Student: The target is a bacterial M67 family metallopeptidase.

Target sequence: MLIISKKILDDILAHSKETYPEECCGILVGRDEAGKRVVTESYRARNVSEGRKHDRYLIDEKKLIEVMKATRGLSVDVVGFYHSHPDYPSRPSGYDTETAAWPGYSYMIVSVAKEKVVSFQSWVMPDGANAFEEEPIDAAAQHDRNQEINIGRDESRPYGNS

Starting minibinder sequence: QKIPKWKILLFAHYGNAFLPKVPKEDRKRLREARKKHGKKNLEKVYEEVKKVVKRNPKLSKKAKELLKKMKEVLKQ

Backbone model:
Amino acid sequence: MLIISKKILDDILAHSKETYPEECCGILVGRDEAGKRVVTESYRARNVSEGRKHDRYLIDEKKLIEVMKATRGLSVDVVGFYHSHPDYPSRPSGYDTETAAWPGYSYMIVSVAKEKVVSFQSWVMPDGANAFEEEPIDAAAQHDRNQEINIGRDESRPYGNS
Amino acid sequence: QKIPKWKILLFAHYGNAFLPKVPKEDRKRLREARKKHGKKNLEKVYEEVKKVVKRNPKLSKKAKELLKKMKEVLKQ
């Protein structure tokens, strides 16, 4: 189960709408607790795919290394990634399956059509498997966090890093 | 000892960037090697990458840079 705050989820959904009709991508940081994966931060990444950005993505190496260094020695780690599917379902493509970094990471996929979010799902490839299995998302945990984001919005923290 | 997650992730990242730069049949071989060895033995995956480079002497400068980066990850 992927546990993600509404604040972090909303930033991911906003990112997917902003880049339509190209795929966006990003990095999920958090920890695994008692069979649950808790996302504590997300980081937008530039899609550096060499062409076909409407149905392919490649996370900018510089951002990936930056995040990995920032988590070193902490109680959190990279636990997954997200990307968007402009005009395609929130299910892994054949390309997504072939380019998954490694089994055990979460892959959140956001389906966007005409700059509107259609659906979002999370996926994990079990060890030794050749296919993704759906990972349930729990986004209800954000209800206490809404009070941190008042009308006078803090511009110094543009992402879900909080 | 298991391979650290950061090393697996970074090696796979460079491998994913490398795949589209090689012929279709070589991409299939590299994906198969990654599934078979990747979590257990990145060096065996890298050996397959080297074979692909030898078969394709006119690979782009970018593809050759990705090979070097994969090697550098293994050295750490």

Tutor: Structures and outcomes here are all computed predictions, with no assay behind them.

Student: Does Arg34Lys in the binder weaken the interaction?

Tutor: Yes, it is predicted to. Arg34, in the second helix, hydrogen-bonds to the target's Ala100 backbone and rests against its Trp102. Lysine holds neither contact, and the binder shifts. Keeping the positive charge is apparently not enough.

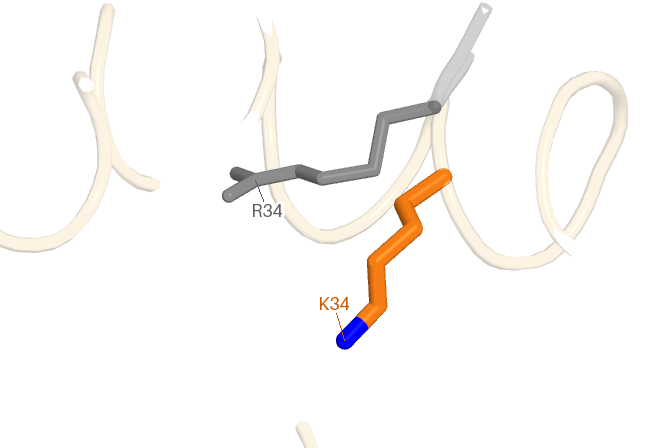
Arg34Lys, old side chain gray and new orange, with the old binder overlaid on the new pose; target residues, blue elsewhere, are too distant to draw. Throughout, dashed lines are the polar contacts of just the one model drawn; some don't hold up in repeat predictions, and the text doesn't count them.

Student: Arg31Asp would impair recognition of the target. True?

Tutor: True, predicted recognition suffers. Arg31 lies against target Glu98 and forms a salt bridge with it, whereas aspartate only grazes target Asn130. A negative charge near Glu98 is probably unwelcome.

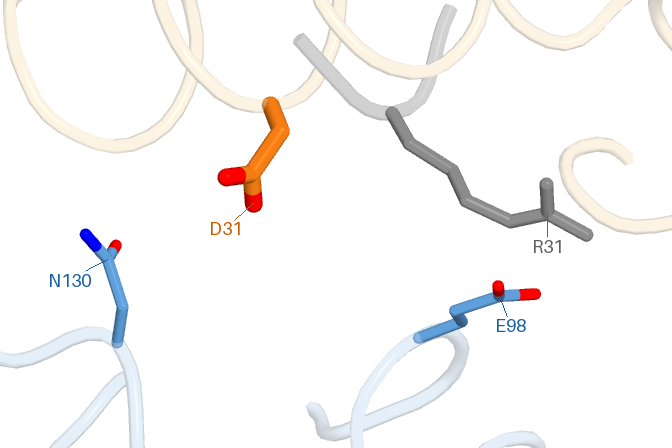
Arg31Asp with target Glu98 and Asn130.

Student: Is Tyr14Val an improvement over the current lead?

Tutor: No, it's a predicted step backward. Tyr14, in the first helix, packs against and hydrogen-bonds to target Glu61. Valine hardly reaches it and has no hydroxyl, which likely explains the loss.

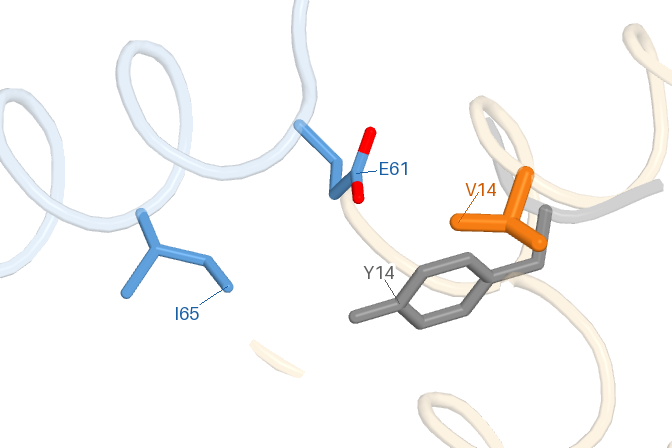
Tyr14Val with target Glu61 and Ile65.

Student: Rate Arg31Tyr: helps, hurts, or neutral?

Tutor: Neutral in the prediction, so it isn't kept. Tyrosine gives up the salt bridge but lies against target Thr97 and Glu98, while binder Arg27 pairs with Glu98, perhaps compensating.

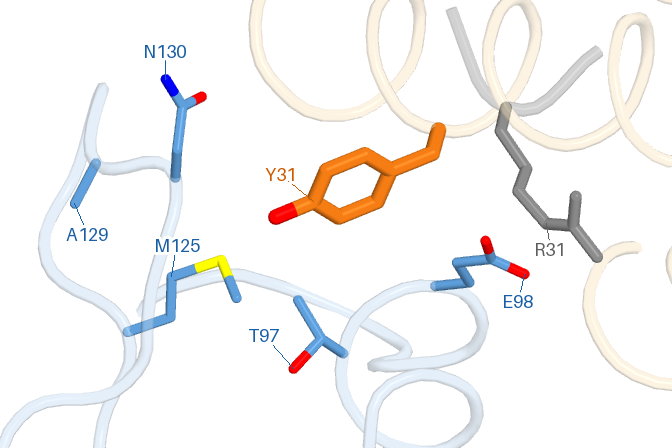
Arg31Tyr with target Thr97, Glu98 and Asn130.

Student: Does Gly38Trp weaken the interaction?

Tutor: No, the modelled interaction is essentially unaffected, and glycine stays. This loop position goes from brushing target Trp102 to covering it, Ala101 and Pro103. However, binder Trp6, Leu9 and Asn16 lose contacts, possibly cancelling the gain.

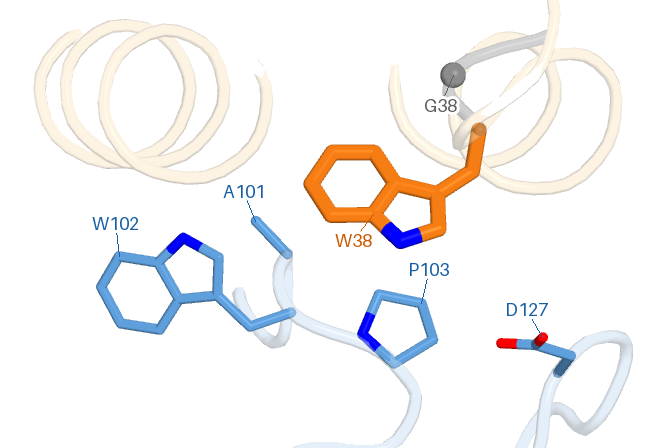
Gly38Trp with target Ala101, Trp102 and Pro103.

Student: Lys5Arg/Leu10Arg/Lys21Arg/Lys69Glu would impair recognition. True?

Tutor: True, and severely, by prediction: the binder can no longer be placed reliably. Arginine puts a charge where Leu10 meets the target's hydrophobic Ile65 and Met68, and Lys69Glu reverses a charge paired with target Glu61. Both look harsher than the lysine-to-arginine swaps near target Asp77 and Glu50, but no change is isolated.

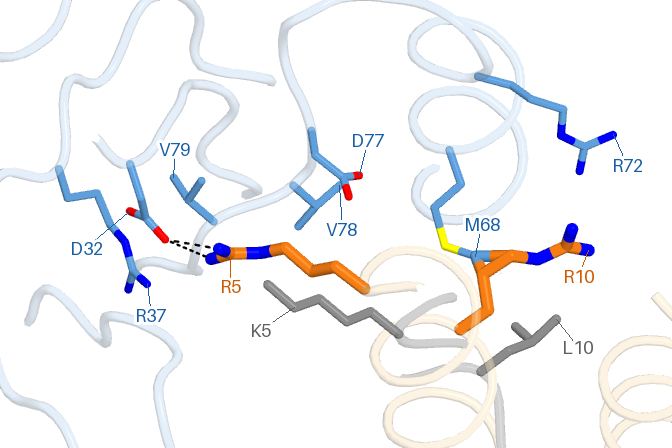
Lys5Arg/Leu10Arg with target Met68, Arg72, Asp77 and Val78.

Student: Is Asn16Gln an improvement over the current lead?

Tutor: Yes, a predicted improvement, and it becomes the current lead. Asparagine hydrogen-bonds to the target's Thr99 backbone. Glutamine bonds to the target's Tyr57 backbone instead, still touching Thr99 and adding Leu58. Its extra carbon seems to let it span these surfaces.

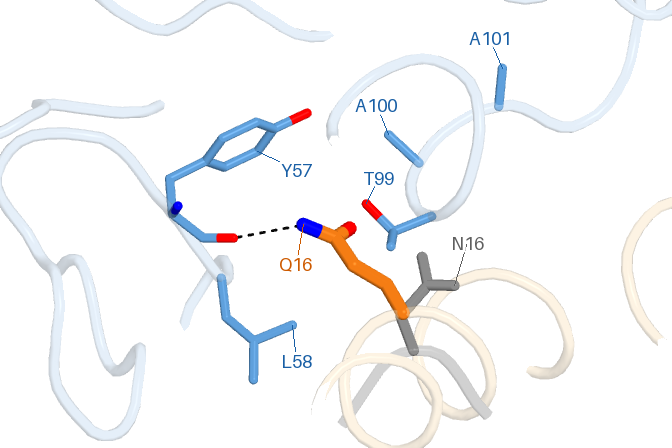
Asn16Gln with target Tyr57, Leu58 and Thr99.

Student: How does Glu32Gln/Arg34His/Lys35Ser/Gly38Phe rate?

Tutor: It hurts predicted binding badly, leaving no trustworthy arrangement of the complex. In the current lead, Arg34 meets target Trp102, Gly38 skims it, Lys35 meets target Asn130, and Glu32 has no steady partner. Remodelling this patch may be too disruptive, though no single change can be blamed.

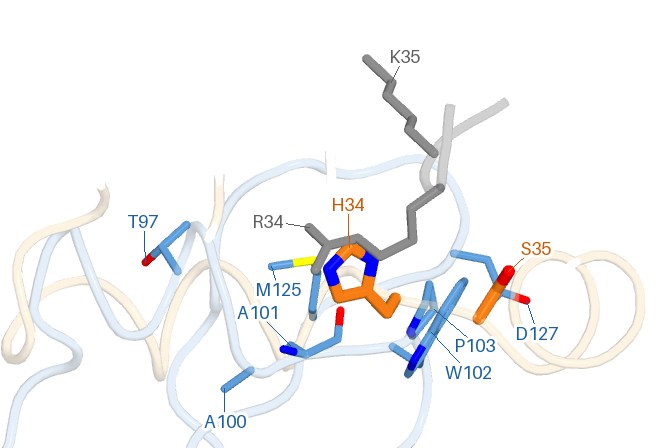
Arg34His/Lys35Ser overlaid on the earlier pose, with target Ala100, Trp102 and Met125.

Student: Does Leu9Trp weaken the interaction?

Tutor: Yes, the computed interaction weakens. Leu9 nestles among target Leu64, Met68, Val78, Phe81 and Tyr105. Tryptophan trades Leu64 and Phe81 for target Trp102, which loses touch with binder Ile8, Phe11 and Arg34. The ring is probably too bulky for this hydrophobic hollow.

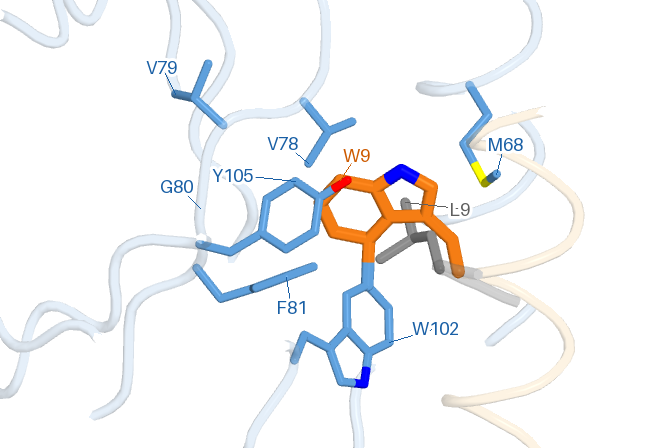
Leu9Trp with target Met68, Val78, Phe81, Trp102 and Tyr105.

Student: Pro20Gln would impair recognition. True?

Tutor: Not true; predicted recognition improves, making this the current lead. Glutamine keeps proline's contact with target Tyr95, adds Thr99 and hydrogen-bonds to the target's Tyr57 backbone. Proline cannot donate such a bond, and removing it may also ease strain in the helix.

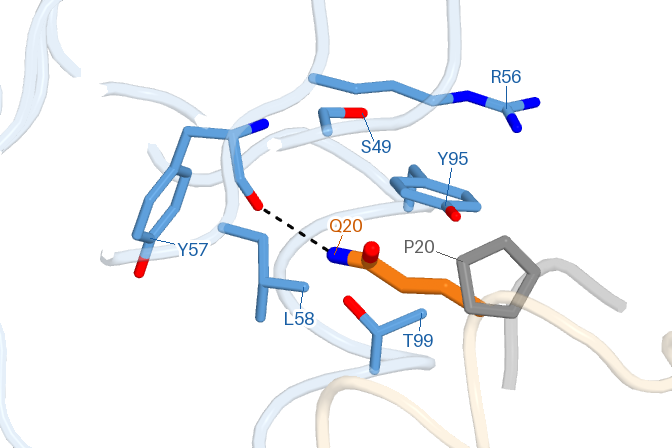
Pro20Gln with target Tyr57, Tyr95 and Thr99.

Student: Is the Leu42Trp mutant an improvement?

Tutor: No, predicted binding falls back. Leu42, in the third helix, leans on target Trp102. Tryptophan makes no lasting target contact, and binder Phe11 loses Trp102 too, suggesting the smaller side chain fits better.

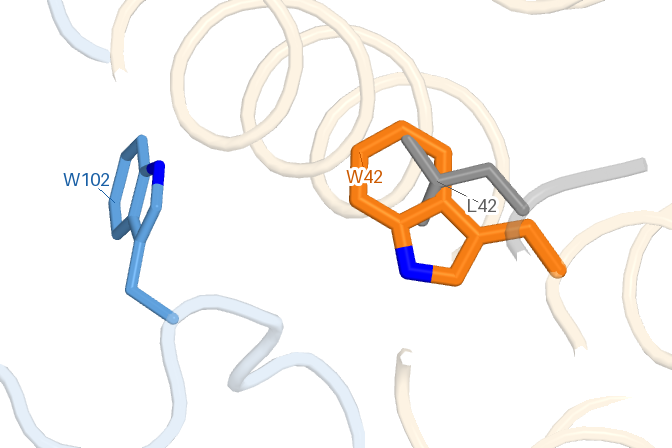
Leu42Trp with target Trp102.

Student: Rate Ile8Trp/Ala17Trp/Leu19Ser: helps, hurts, or neutral?

Tutor: Hurts, by prediction. These positions keep their respective target partners, Trp102, Leu58 and Thr99, and Trp17 even adds a hydrogen bond to target Glu50. With both gains and losses elsewhere, the contacts don't explain the result.

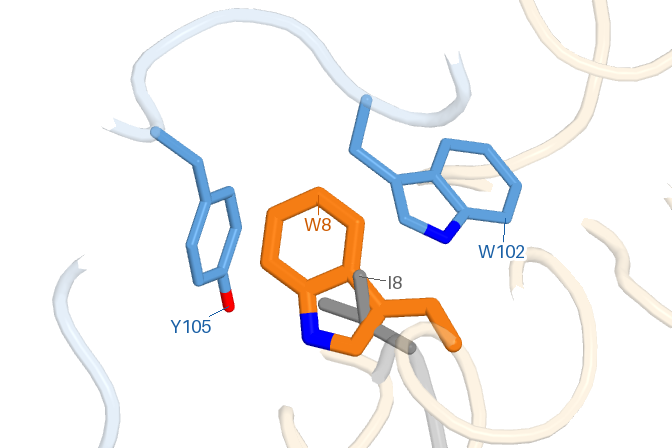
Ile8Trp with target Trp102 and Tyr105.

Student: Does His13Asn/Gly15Leu/Lys39Asn weaken the interaction?

Tutor: No, the predicted interaction tightens, and all three changes enter the current lead. Asn13 gives up histidine's packing against target Leu58 and Glu61, but hydrogen-bonds to the target's Ile59 backbone and touches Trp102. Leu15 settles against target Ala101, which glycine scarcely reaches. Asn39 keeps lysine's bond to the target's Pro103 backbone and adds a backbone hydrogen bond with Asp127. Closer fit plausibly helps, but the credit belongs to the set.

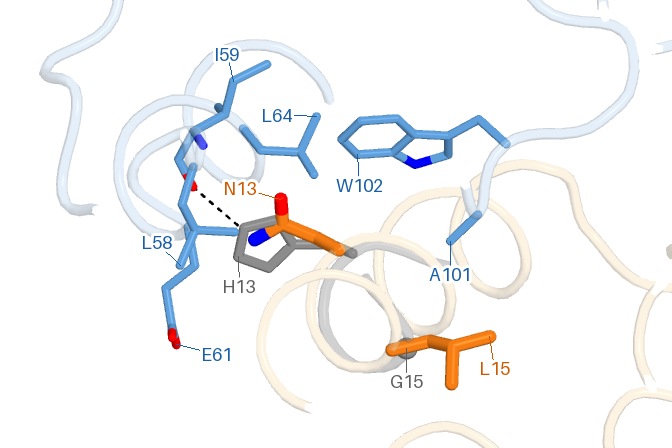
His13Asn/Gly15Leu with target Ile59, Leu64, Ala101 and Trp102.

Student: Gln1Gly/Glu25Lys/Val45Ile would impair recognition. True?

Tutor: Not true; modelled recognition stays steady, and the current lead stands. None of these positions holds onto the target before or after, which is probably why.

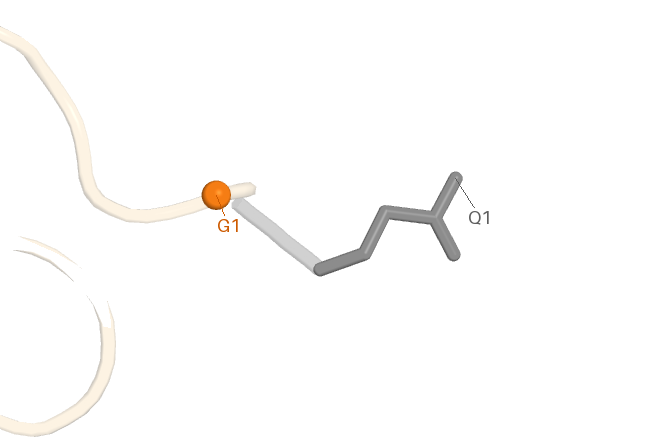
Gln1Gly, with the old binder overlaid on the new pose and no target residue close enough to draw.

Student: Is Arg31Thr/Lys40Asp/Lys69Arg an improvement over the current lead?

Tutor: No, it's a predicted step backward. Thr31 contacts target Glu98 and bonds to its backbone, but loses arginine's hold on target Thr97 and Asn130. Arg69 preserves the salt bridge to target Glu61. Asp40 replaces a lysine that grazes target Asp127, so repulsion might contribute, though the changes can't be separated.

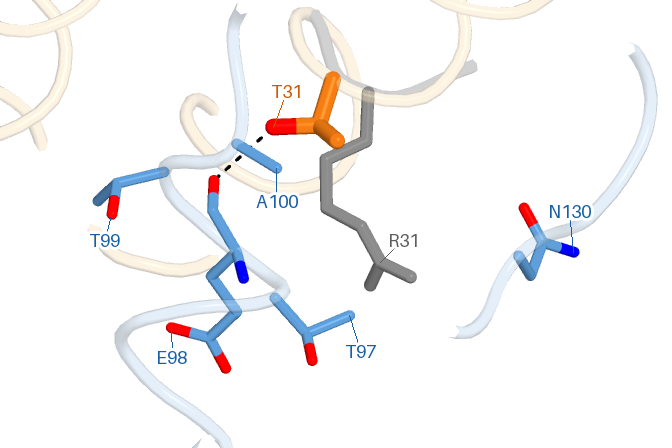
Arg31Thr with target Thr97, Glu98 and Asn130.

Student: How does Val45Ile rate alone?

Tutor: Neutral for predicted binding, so valine stays. Neither side chain engages the target from this third-helix position. Binder Leu10 loses contact with target Met68 at no evident cost.

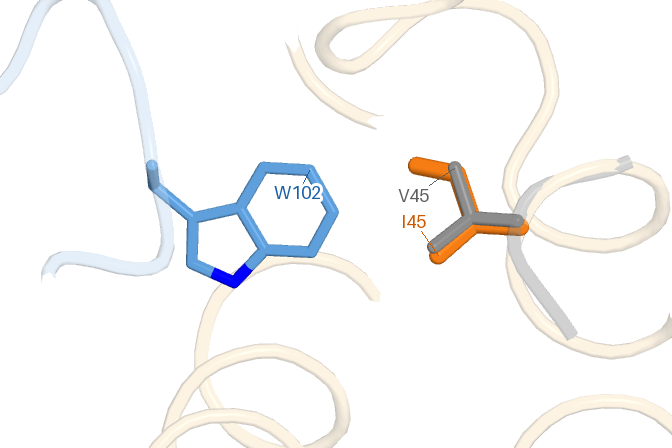
Val45Ile with target Trp102.

Student: Does Lys5Ile/Ala12Leu/Leu15Ile/Gln20Tyr weaken the interaction?

Tutor: Yes, the predicted weakening is large. Binder positions 12 and 15 both lose target Ala101. Tyr20 lies against target Arg56 and Tyr95 but lacks glutamine's bond to the Tyr57 backbone, while binder position 5 remains marginal. Crowding around Ala101 and the missing bond are plausible causes, neither isolated.

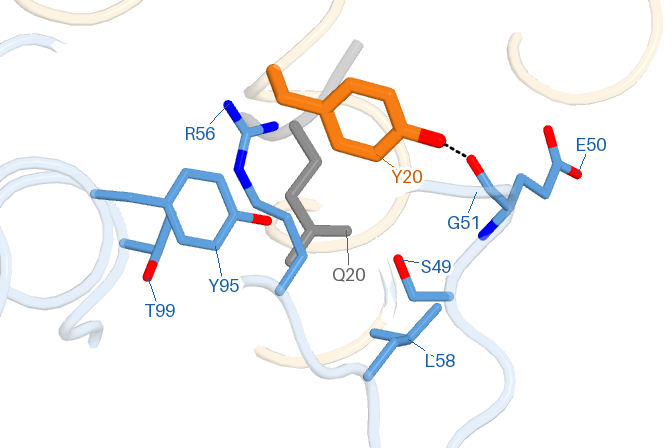
Gln20Tyr with target Arg56, Tyr95 and Thr99.

Student: Gln1Gly/Arg31Ala/Glu32Ala/Arg34Val would impair recognition. True?

Tutor: Not true; recognition is expected to improve, and this becomes the current lead. Ala31 retains only target Glu98 among arginine's partners. Val34 exchanges a bond to the target's Ala100 backbone for packing against Trp102, which binder Ile8 and Phe11 now join. Gly1 and Ala32 make no steady target contact. Hydrophobic enclosure of Trp102 may outweigh the lost hydrogen bonds, though only the combination is shown to help.

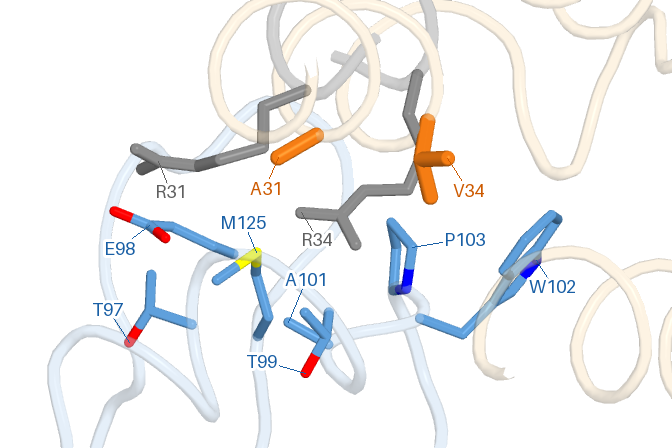
Arg31Ala/Arg34Val with target Thr97, Glu98 and Trp102.

Student: Is Lys69His an improvement over the current lead?

Tutor: No, it's predicted to be on par, so lysine stays. Histidine loses the fourth helix's salt bridge to target Glu61, suggesting that pairing is dispensable here.

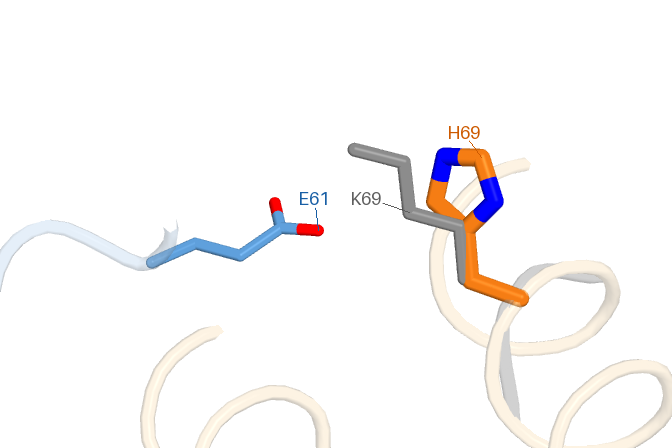
Lys69His with target Glu61.

Student: Which design is best overall?

Tutor: The one carrying Gln1Gly/His13Asn/Gly15Leu/Asn16Gln/Pro20Gln/Arg31Ala/Glu32Ala/Arg34Val/Lys39Asn. It is predicted to bind far better than the start, with a confidently modelled interface.

Its sequence: GKIPKWKILLFANYLQAFLQKVPKEDRKRLAAAVKKHGNKNLEKVYEEVKKVVKRNPKLSKKAKELLKKMKEVLKQ

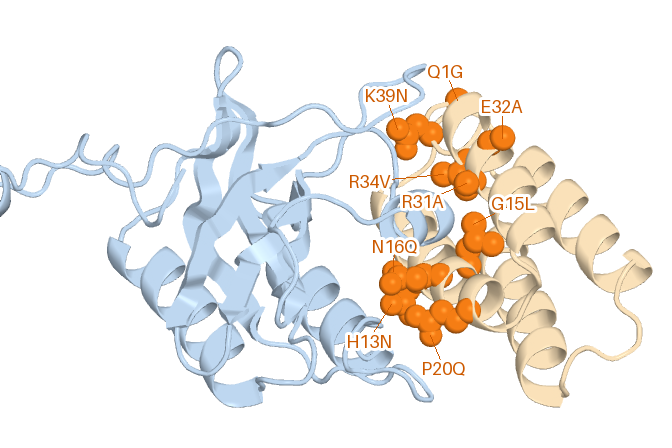
The final complex, target pale blue and binder pale orange, with side chains that differ from the start as orange spheres.

Student: What does this target want from a binder?

Tutor: The predictions favor a first helix that carries most of the interface. Its Leu9 and Leu10 supply medium-sized hydrophobic side chains to the patch around target Met68. Further along, it offers hydrogen bond donors: Tyr14 for target Glu61, Asn13 for the target's Ile59 backbone, and Gln16 and Gln20 for its Tyr57 backbone. Each glutamine improves predicted binding as a single change.

They also favor surrounding target Trp102 with nonpolar groups, here binder Ile8, Phe11, Ala12, Leu15, Val34 and Leu42, with Asn39 adding hydrogen bonds, although much of that evidence comes from combined changes.

They disfavor tryptophan at binder positions 9 and 42, valine at 14, lysine at 34, and aspartate at 31 near target Glu98. The salt bridges from positions 31 and 69 appear expendable, so the predictions put snug packing and well-placed hydrogen bonds ahead of charge pairing or added bulk.